# Substitutions in a nanobody against biotin carboxyl carrier protein

The target was the biotin carboxyl carrier protein of acetyl-CoA carboxylase, from Pseudomonadota.

Target sequence: MGSIDVKAEISGSIWKVLVSEGEQVTAGDTLLIIESMKMEIPVEAPQDGIVEHLHVKETDTIEEEQVLVSIKY

Starting nanobody (numbered sequentially, not by an antibody scheme): EVQLVESGGGLVQPGGSLRLSCAASGSISRILQQAWYRQAPGKGRELVAGIREGGRTFYADSVKGRFTISRDNAKNTLYLQMNSLRPEDTAVYYCAFLAWDAESNSYGEYWGQGTLVTVSS

This is the structural model for those sequences.
Amino acid sequence: MGSIDVKAEISGSIWKVLVSEGEQVTAGDTLLIIESMKMEIPVEAPQDGIVEHLHVKETDTIEEEQVLVSIKY
Amino acid sequence: EVQLVESGGGLVQPGGSLRLSCAASGSISRILQQAWYRQAPGKGRELVAGIREGGRTFYADSVKGRFTISRDNAKNTLYLQMNSLRPEDTAVYYCAFLAWDAESNSYGEYWGQGTLVTVSS
């Protein structure tokens, strides 16, 4: 039993959030989409679990390495 | 180009049922989310129900237990079964897909034209 933080790999802005806190996710599910340099980049769940914390909302500007979602497994 | 067309709206008495359909056409390859929204006269558009990429469904509190969202991914068709309809469910219902469009080589949010549901005696 543990927790994992899903971090941004690139700076940009949050275009869409596709999960809510408390939601069950499966590895590979898209959690949110970052818009960066004219690209839409899905951020996927690294493993099965429950969204414990959602740290961002749509339109937020985010930086590389910023924690976006915490997943409890 | 991705196009969505809703159907199944109409006039129904309180307590009745309707089934909405949303057919998608175009070069869709990865669907990240499918949802129904509604907009009542003089109000903002609100989420009704959705299905995430992995099949997880979610509903607005006001429709839980009465509405059921489903899909046929082979036909890129989304459905909304609406039971126990109430006058406050009266609205234009829109479907929306968040998906990859191979023609534009990008993800996008695509909307239908809407279908009117009227619940009235």
């Amino acid at each position: 039993m543990g927790s994992i933080d899903v971090k941004a790999e690139i700076s940009g802005s949050i275009w869409k959030v596709l999960v809510s806190e408390g939601e069950q996710v499966t590895a590979g599910d898209t959690l949110l989409i970052i818009e960066s340099m004219k690209m839409e980049i899905p951020v996927e769940a690294p493993q099965d679990g429950i969204v414990e914390h959602l740290h961002v909302k749509e339109t937020d500007t985010i930086e590389e390495e910023q924690v976006l979602v915490s997943i409890k497994y | 180009e991705v196009q969505l067309v809703e159907s199944g709206g109409g006039l129904v008495q309180p307590g009745g049922s309707l089934r909405l359909s949303c057919a998608a056409s175009g070069s869709i390859s990865r669907i990240l989310q499918q949802a129904w929204y509604r907009q009542a006269p003089g109000k903002g558009r609100e989420l009704v129900a959705g299905i995430r990429e992995g099949g997880r469904t979610f509903y607005a509190d006001s429709v839980k237990g009465r509405f059921t969202i489903s899909r046929d991914n082979a036909k890129n068709t989304l459905y909304l079964q609406m039971n126990s309809l109430r006058p406050e469910d009266t609205a234009v219902y829109y479907c929306a897909f968040l998906a990859w469009d191979a023609e534009s080589n990008s993800y996008g949010e695509y909307w239908g034209q809407g279908t009117l549901v009227t619940v009235s005696s």

Nothing was measured in the lab: every structure was computed, and every effect was judged from the predicted interface.

## Round 1: Tyr107 to Arg

Predicted binding worsened sharply with Tyr107 to Arg in the binder's CDR3. The tyrosine had rested against Glu40 and Pro42 on a target strand, whereas the arginine variant could not be placed reliably. Arginine might have paired with the glutamate, but a flat aromatic ring probably suited this surface better than a flexible, charged chain.

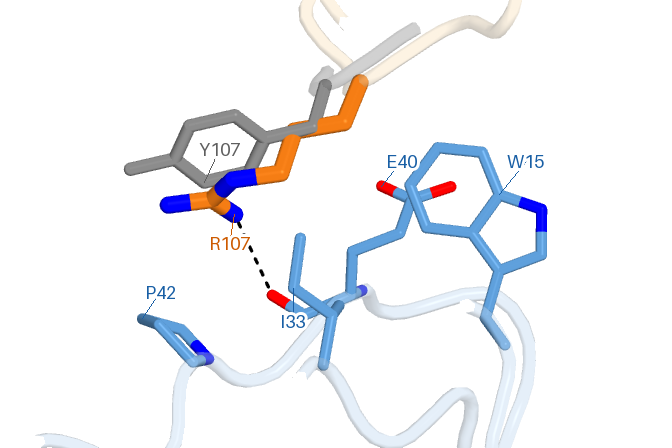
Tyr107 to Arg near target Trp15, Ile33, Glu40 and Pro42, with the old side chain gray, the new one orange and the target's residues blue. The close-ups each come from a single predicted structure, whose polar contacts are dashed; only those that persist from model to model count as bonds in the text.

## Round 2: Arg52 to Val

After Arg52 to Val in CDR2, the binder was predicted to bind far more loosely. The arginine had formed a salt bridge with target Glu23 and a hydrogen bond to the backbone of target Leu18. Valine is short and nonpolar and can do neither, which may be why no dependable complex emerged.

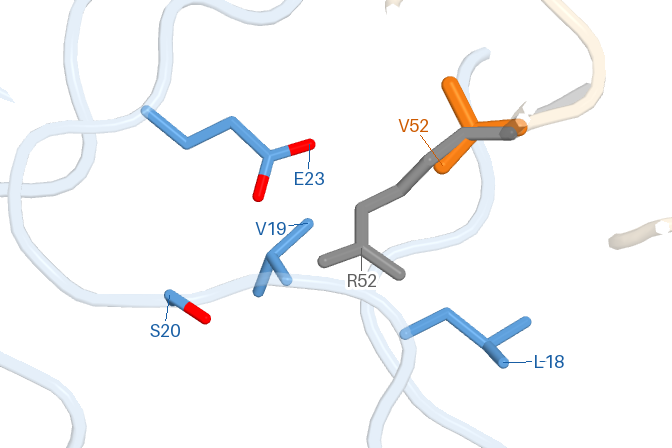
Arg52 to Val, overlaid on the earlier pose, with target Leu18, Val19, Ser20 and Glu23.

## Round 3: Glu109 to Gln

With Glu109 to Gln in CDR3, modelled engagement of the target was comparable to that of the reference, the best design so far. The salt bridge to target Lys16 became a simple packing contact, the pose shifted, and binder Arg52 gained a hydrogen bond to target Ser20. Either the charge pair mattered little or the new bond compensated. The starting design remained the reference.

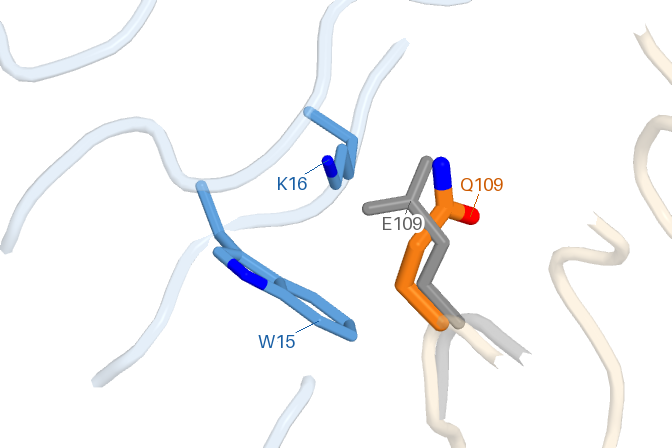
Glu109 to Gln beside target Trp15 and Lys16.

## Round 4: Leu98 to Val

Leu98 to Val in CDR3 made the binder less potent in the prediction. The leucine had lain against a hydrophobic patch formed by target Trp15, Leu18 and Ile33, and the variant had no trustworthy pose. Valine is one carbon smaller and may have filled the space too poorly.

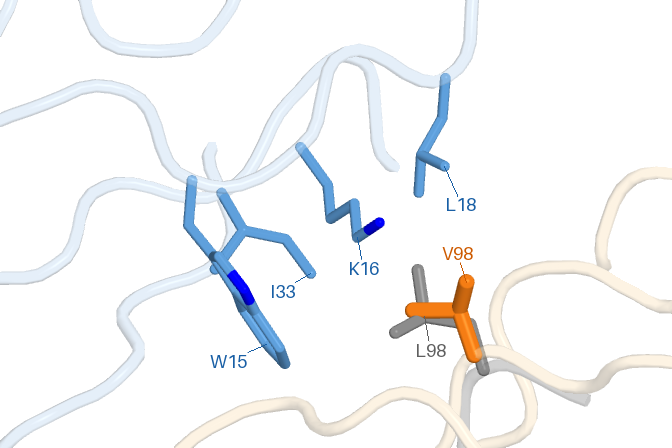
Leu98 to Val, overlaid on the earlier pose, with target Trp15, Lys16, Leu18 and Ile33.

## Round 5: Glu109 to Tyr

Relative to the reference, Glu109 to Tyr seemed to leave predicted complex formation unaffected, and it was not kept. The tyrosine leaned on target Lys16 in place of the salt bridge. With two quite different neutral residues tolerated, the negative charge here looked dispensable.

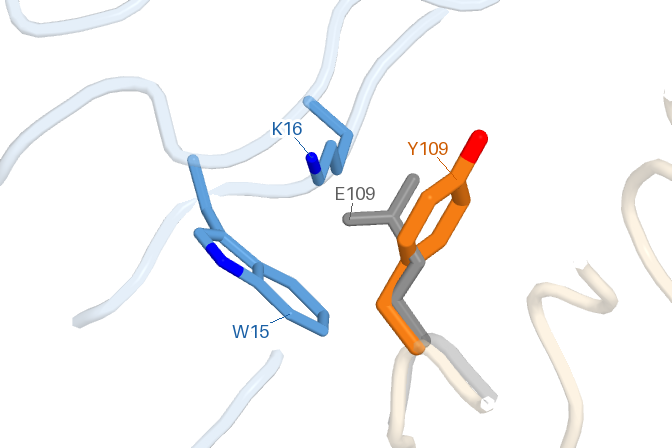
Glu109 to Tyr beside target Trp15 and Lys16.

## Round 6: Asn105 to Pro

Predicted binding improved with Asn105 to Pro in CDR3, and this variant became the reference. Neither residue made lasting contact with the target, so direct contacts did not explain the gain. The pose did shift, and proline, which restricts the backbone, may have held the loop in a more favorable shape.

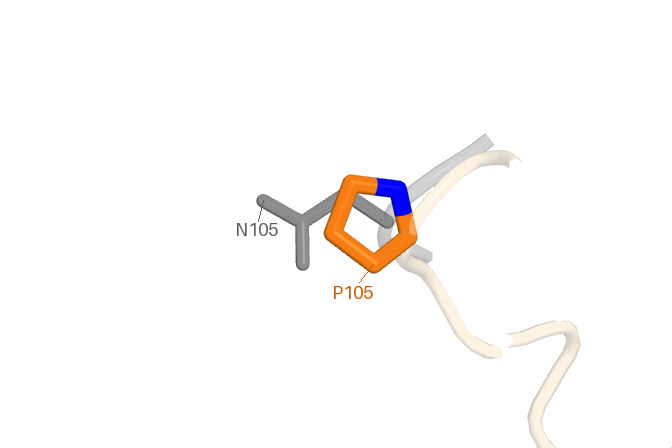
Asn105 to Pro, with no target residue close enough to be drawn.

## Round 7: Arg56 to Asn

After Arg56 to Asn in CDR2, the binder was expected to bind more tightly. The arginine had begun the run in a salt bridge with target Asp29, but in the Pro105 design it merely lay against target Glu23 and Gln24. Asparagine kept the packing with Glu23 and hydrogen-bonded to both Glu23 and the Gln24 backbone. A short amide apparently fitted this strand better, and the new reference carried Asn56 along with Pro105.

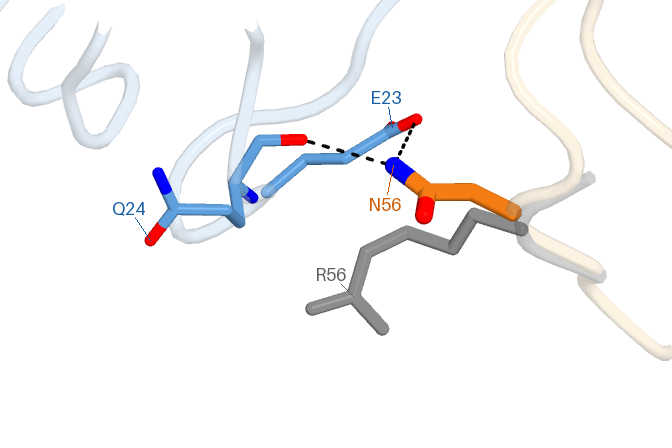
Arg56 to Asn beside target Glu23 and Gln24.

## Round 8: Tyr107 to Trp

Tyr107 to Trp reduced modelled engagement relative to the reference. The binder adopted a different pose, with the tryptophan against target Ile10 instead of Glu40 and Pro42. Aromatic character alone was evidently not enough, perhaps because the larger indole did not fit the tyrosine's site.

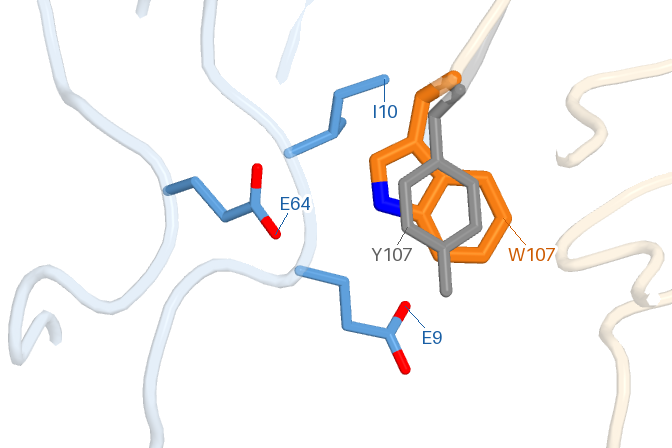
Tyr107 to Trp, with the old binder overlaid on the new pose, near target Glu9, Ile10 and Glu64.

## Round 9: Arg52 to Glu

Arg52 to Glu left the binder much less potent by prediction, with no credible docking arrangement. In the reference, the arginine lay along target Leu18, Val19 and Glu23, hydrogen-bonded to Ser20 and the Leu18 backbone, and paired with the charge of Glu23. Glutamate could not donate those bonds and would probably have repelled Glu23.

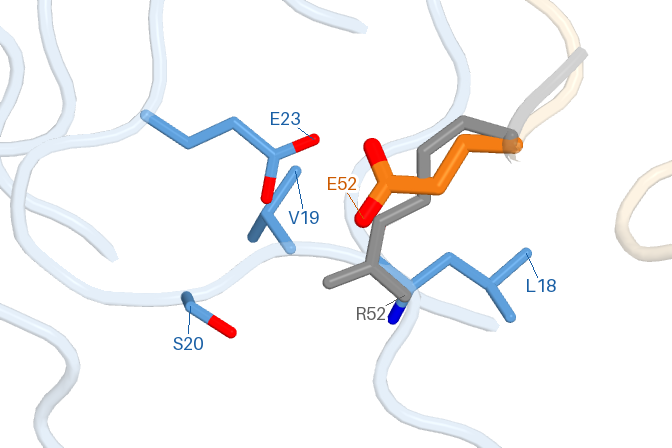
Arg52 to Glu, overlaid on the earlier pose, with target Leu18, Val19, Ser20 and Glu23.

## Round 10: Phe58 to Lys

Phe58 to Lys in CDR2 appeared to disfavor the modelled complex strongly. The phenylalanine had no persistent target contact, while the lysine formed a salt bridge with target Glu23 and a hydrogen bond to the Leu18 backbone, both partners of binder Arg52. The pose shifted, and binder Arg52 and Leu32 lost their hold on Leu18. The lysine seemed to compete for a site the arginine already served well.

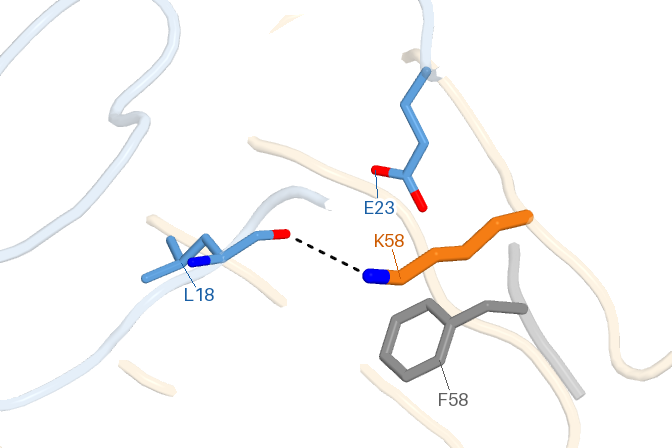
Phe58 to Lys beside target Leu18 and Glu23.

## Round 11: Gly54 to Thr

Predicted binding worsened with Gly54 to Thr in CDR2. The glycine had only grazed target Asp29, whereas threonine contacted Gly28 and Asp29 and hydrogen-bonded to the latter. Binder Arg52 and Asn56 also reached Asp29. However, binder Leu32 lost target Leu18 and Thr30, and binder Gln33 lost Leu18. The new contacts apparently did not repay the loss of CDR1 packing.

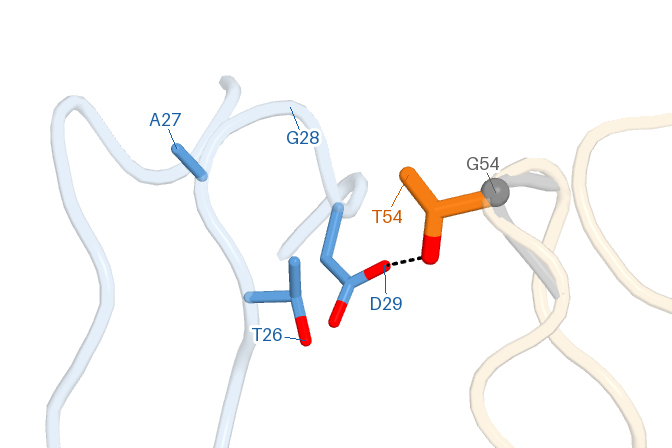
Gly54 to Thr, with the old binder overlaid on the new pose, near target Thr26, Ala27, Gly28 and Asp29.

## Round 12: Gln33 to Phe

After Gln33 to Phe in CDR1, the binder was expected to bind far more weakly. The glutamine had sat against target Leu18, and the variant found no convincing pose. Phenylalanine is ordinarily a good partner for leucine, so its rigid bulk may have been the problem.

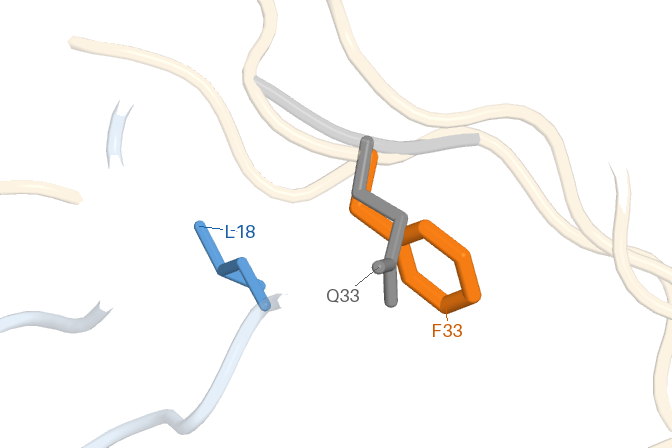
Gln33 to Phe, overlaid on the earlier pose, with target Leu18.

## Round 13: Arg52 to Leu

With Arg52 to Leu, computed engagement fell far below the reference, and again the binder could not be positioned with confidence. Leucine offers hydrophobic surface for target Leu18 and Val19, but nothing for Ser20, Glu23 or the Leu18 backbone. Together with valine and glutamate, it suggested that this site needed a long, positively charged hydrogen-bond donor.

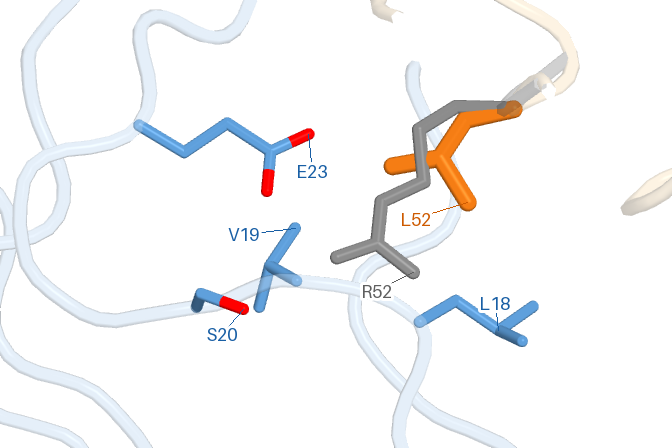
Arg52 to Leu, overlaid on the earlier pose, with target Leu18, Val19, Ser20 and Glu23.

## Round 14: Tyr107 to His

Tyr107 to His lowered the binder's predicted potency. The smaller, more polar ring only brushed target Glu40 and no longer met Pro42. Binder Trp100 picked up contacts with both, without making good the loss. Since arginine and tryptophan had also fared worse, the site seemed to prefer tyrosine's particular size and shape.

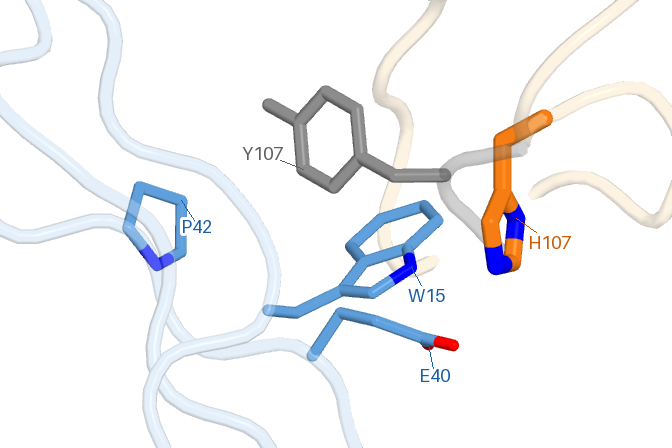
Tyr107 to His near target Trp15, Glu40 and Pro42.

## Round 15: Leu98 to Ile

Leu98 to Ile seemed to favor complex formation in the model, and it joined Pro105 and Asn56 in the reference. The leucine had touched target Trp15, Lys16, Leu18 and Ile33, while isoleucine kept only Lys16, so the contacts did not account for the gain. Isoleucine's branching near the backbone may have steadied the base of CDR3. Valine branches the same way and had done worse in the starting design, so size probably mattered too.

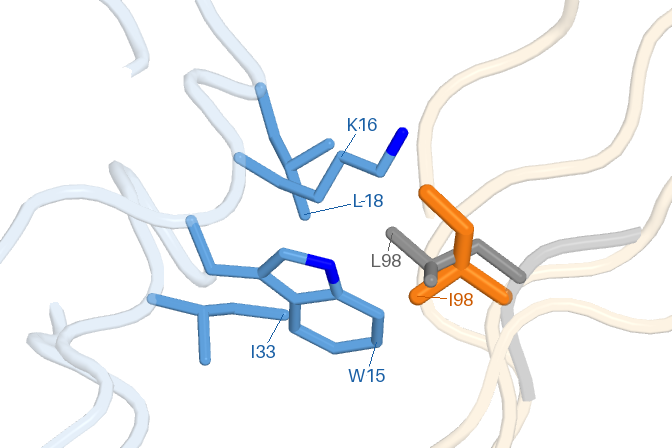
Leu98 to Ile among target Trp15, Lys16, Leu18 and Ile33.

## Round 16: Ile98 to Asp

Predicted binding dropped steeply with Ile98 to Asp. Aspartate turned the packing against target Lys16 into a salt bridge, but it also put a charge beside the target's hydrophobic patch. The cost of stripping water from a carboxylate there probably outweighed the ion pair.

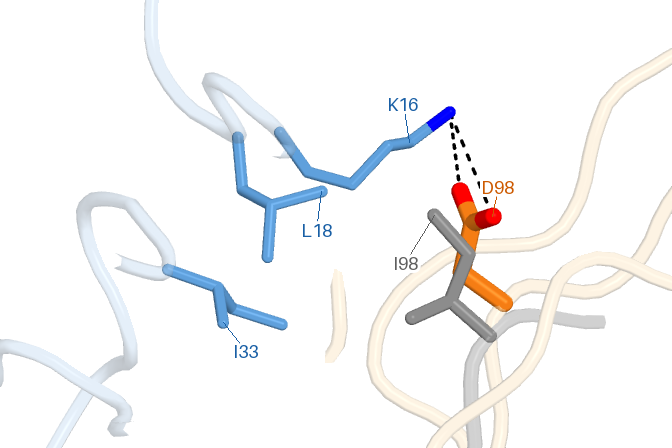
Ile98 to Asp near target Lys16, Leu18 and Ile33.

## Round 17: Leu32 to Pro

After Leu32 to Pro in CDR1, the modelled binder held the target more loosely. Proline kept the contacts with target Leu18 and Thr30 but lost Ile33, which binder Tyr107 now touched. The shorter side chain probably covered the patch less well, and it may also have strained the loop.

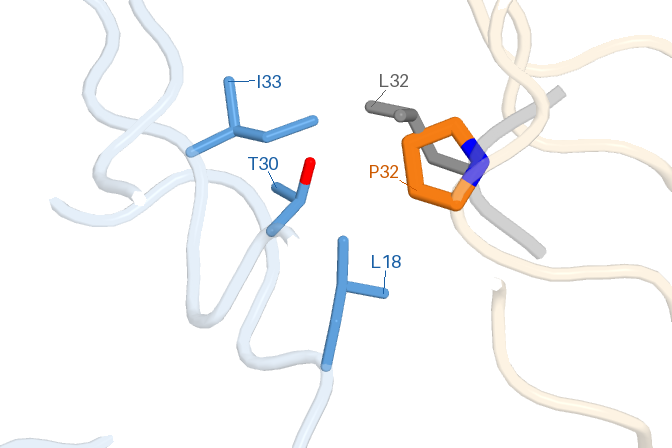
Leu32 to Pro near target Leu18, Thr30 and Ile33.

## Round 18: Gly54 to Pro

Gly54 to Pro greatly reduced predicted engagement and left no reliable pose. The glycine's slight contact with target Asp29 hardly explained so large a loss. Given the threonine result as well, CDR2 may have needed glycine's small size or backbone freedom here.

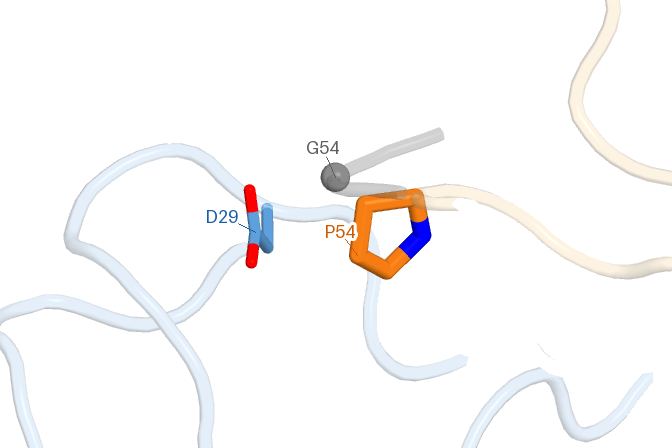
Gly54 to Pro beside target Asp29.

## The resulting design and what the target wants

The best design came from round 15 and carried Arg56 to Asn, Leu98 to Ile and Asn105 to Pro. Its predicted binding was far better than that of the starting nanobody, although the modelled interface was only moderately confident.

Final sequence: EVQLVESGGGLVQPGGSLRLSCAASGSISRILQQAWYRQAPGKGRELVAGIREGGNTFYADSVKGRFTISRDNAKNTLYLQMNSLRPEDTAVYYCAFIAWDAESPSYGEYWGQGTLVTVSS

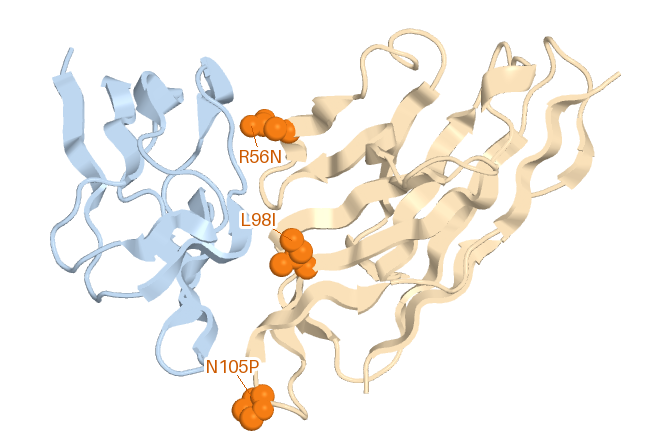
The whole final complex, with the target pale blue, the binder pale orange and the side chains that differ from the start as orange spheres.

The predictions favored a polar anchor in the binder's CDR2: Arg52, reaching target Glu23, Ser20 and the Leu18 backbone, supported by a short amide at position 56 bonding to Glu23 and the Gln24 backbone. In CDR1 they favored Leu32 across target Leu18, Thr30 and Ile33, with Gln33 rather than a bulky ring next to Leu18. Binder Arg30 paired with target Glu44, but its importance was never tested.

In CDR3, the preferred residues were tyrosine at 107 against target Glu40 and Pro42, a medium-sized hydrophobic residue at 98 (isoleucine did best), and proline at 105, away from the target. Position 109 met target Lys16 about equally well with glutamate, glutamine or tyrosine.

The predictions argued against replacing binder Arg52, Tyr107 or Gly54, putting proline at 32, shrinking or charging position 98, and adding a rival positive charge at 58. A new salt bridge or hydrogen bond did not pay when it came with lost contacts around target Leu18 or placed a charge beside the hydrophobic patch.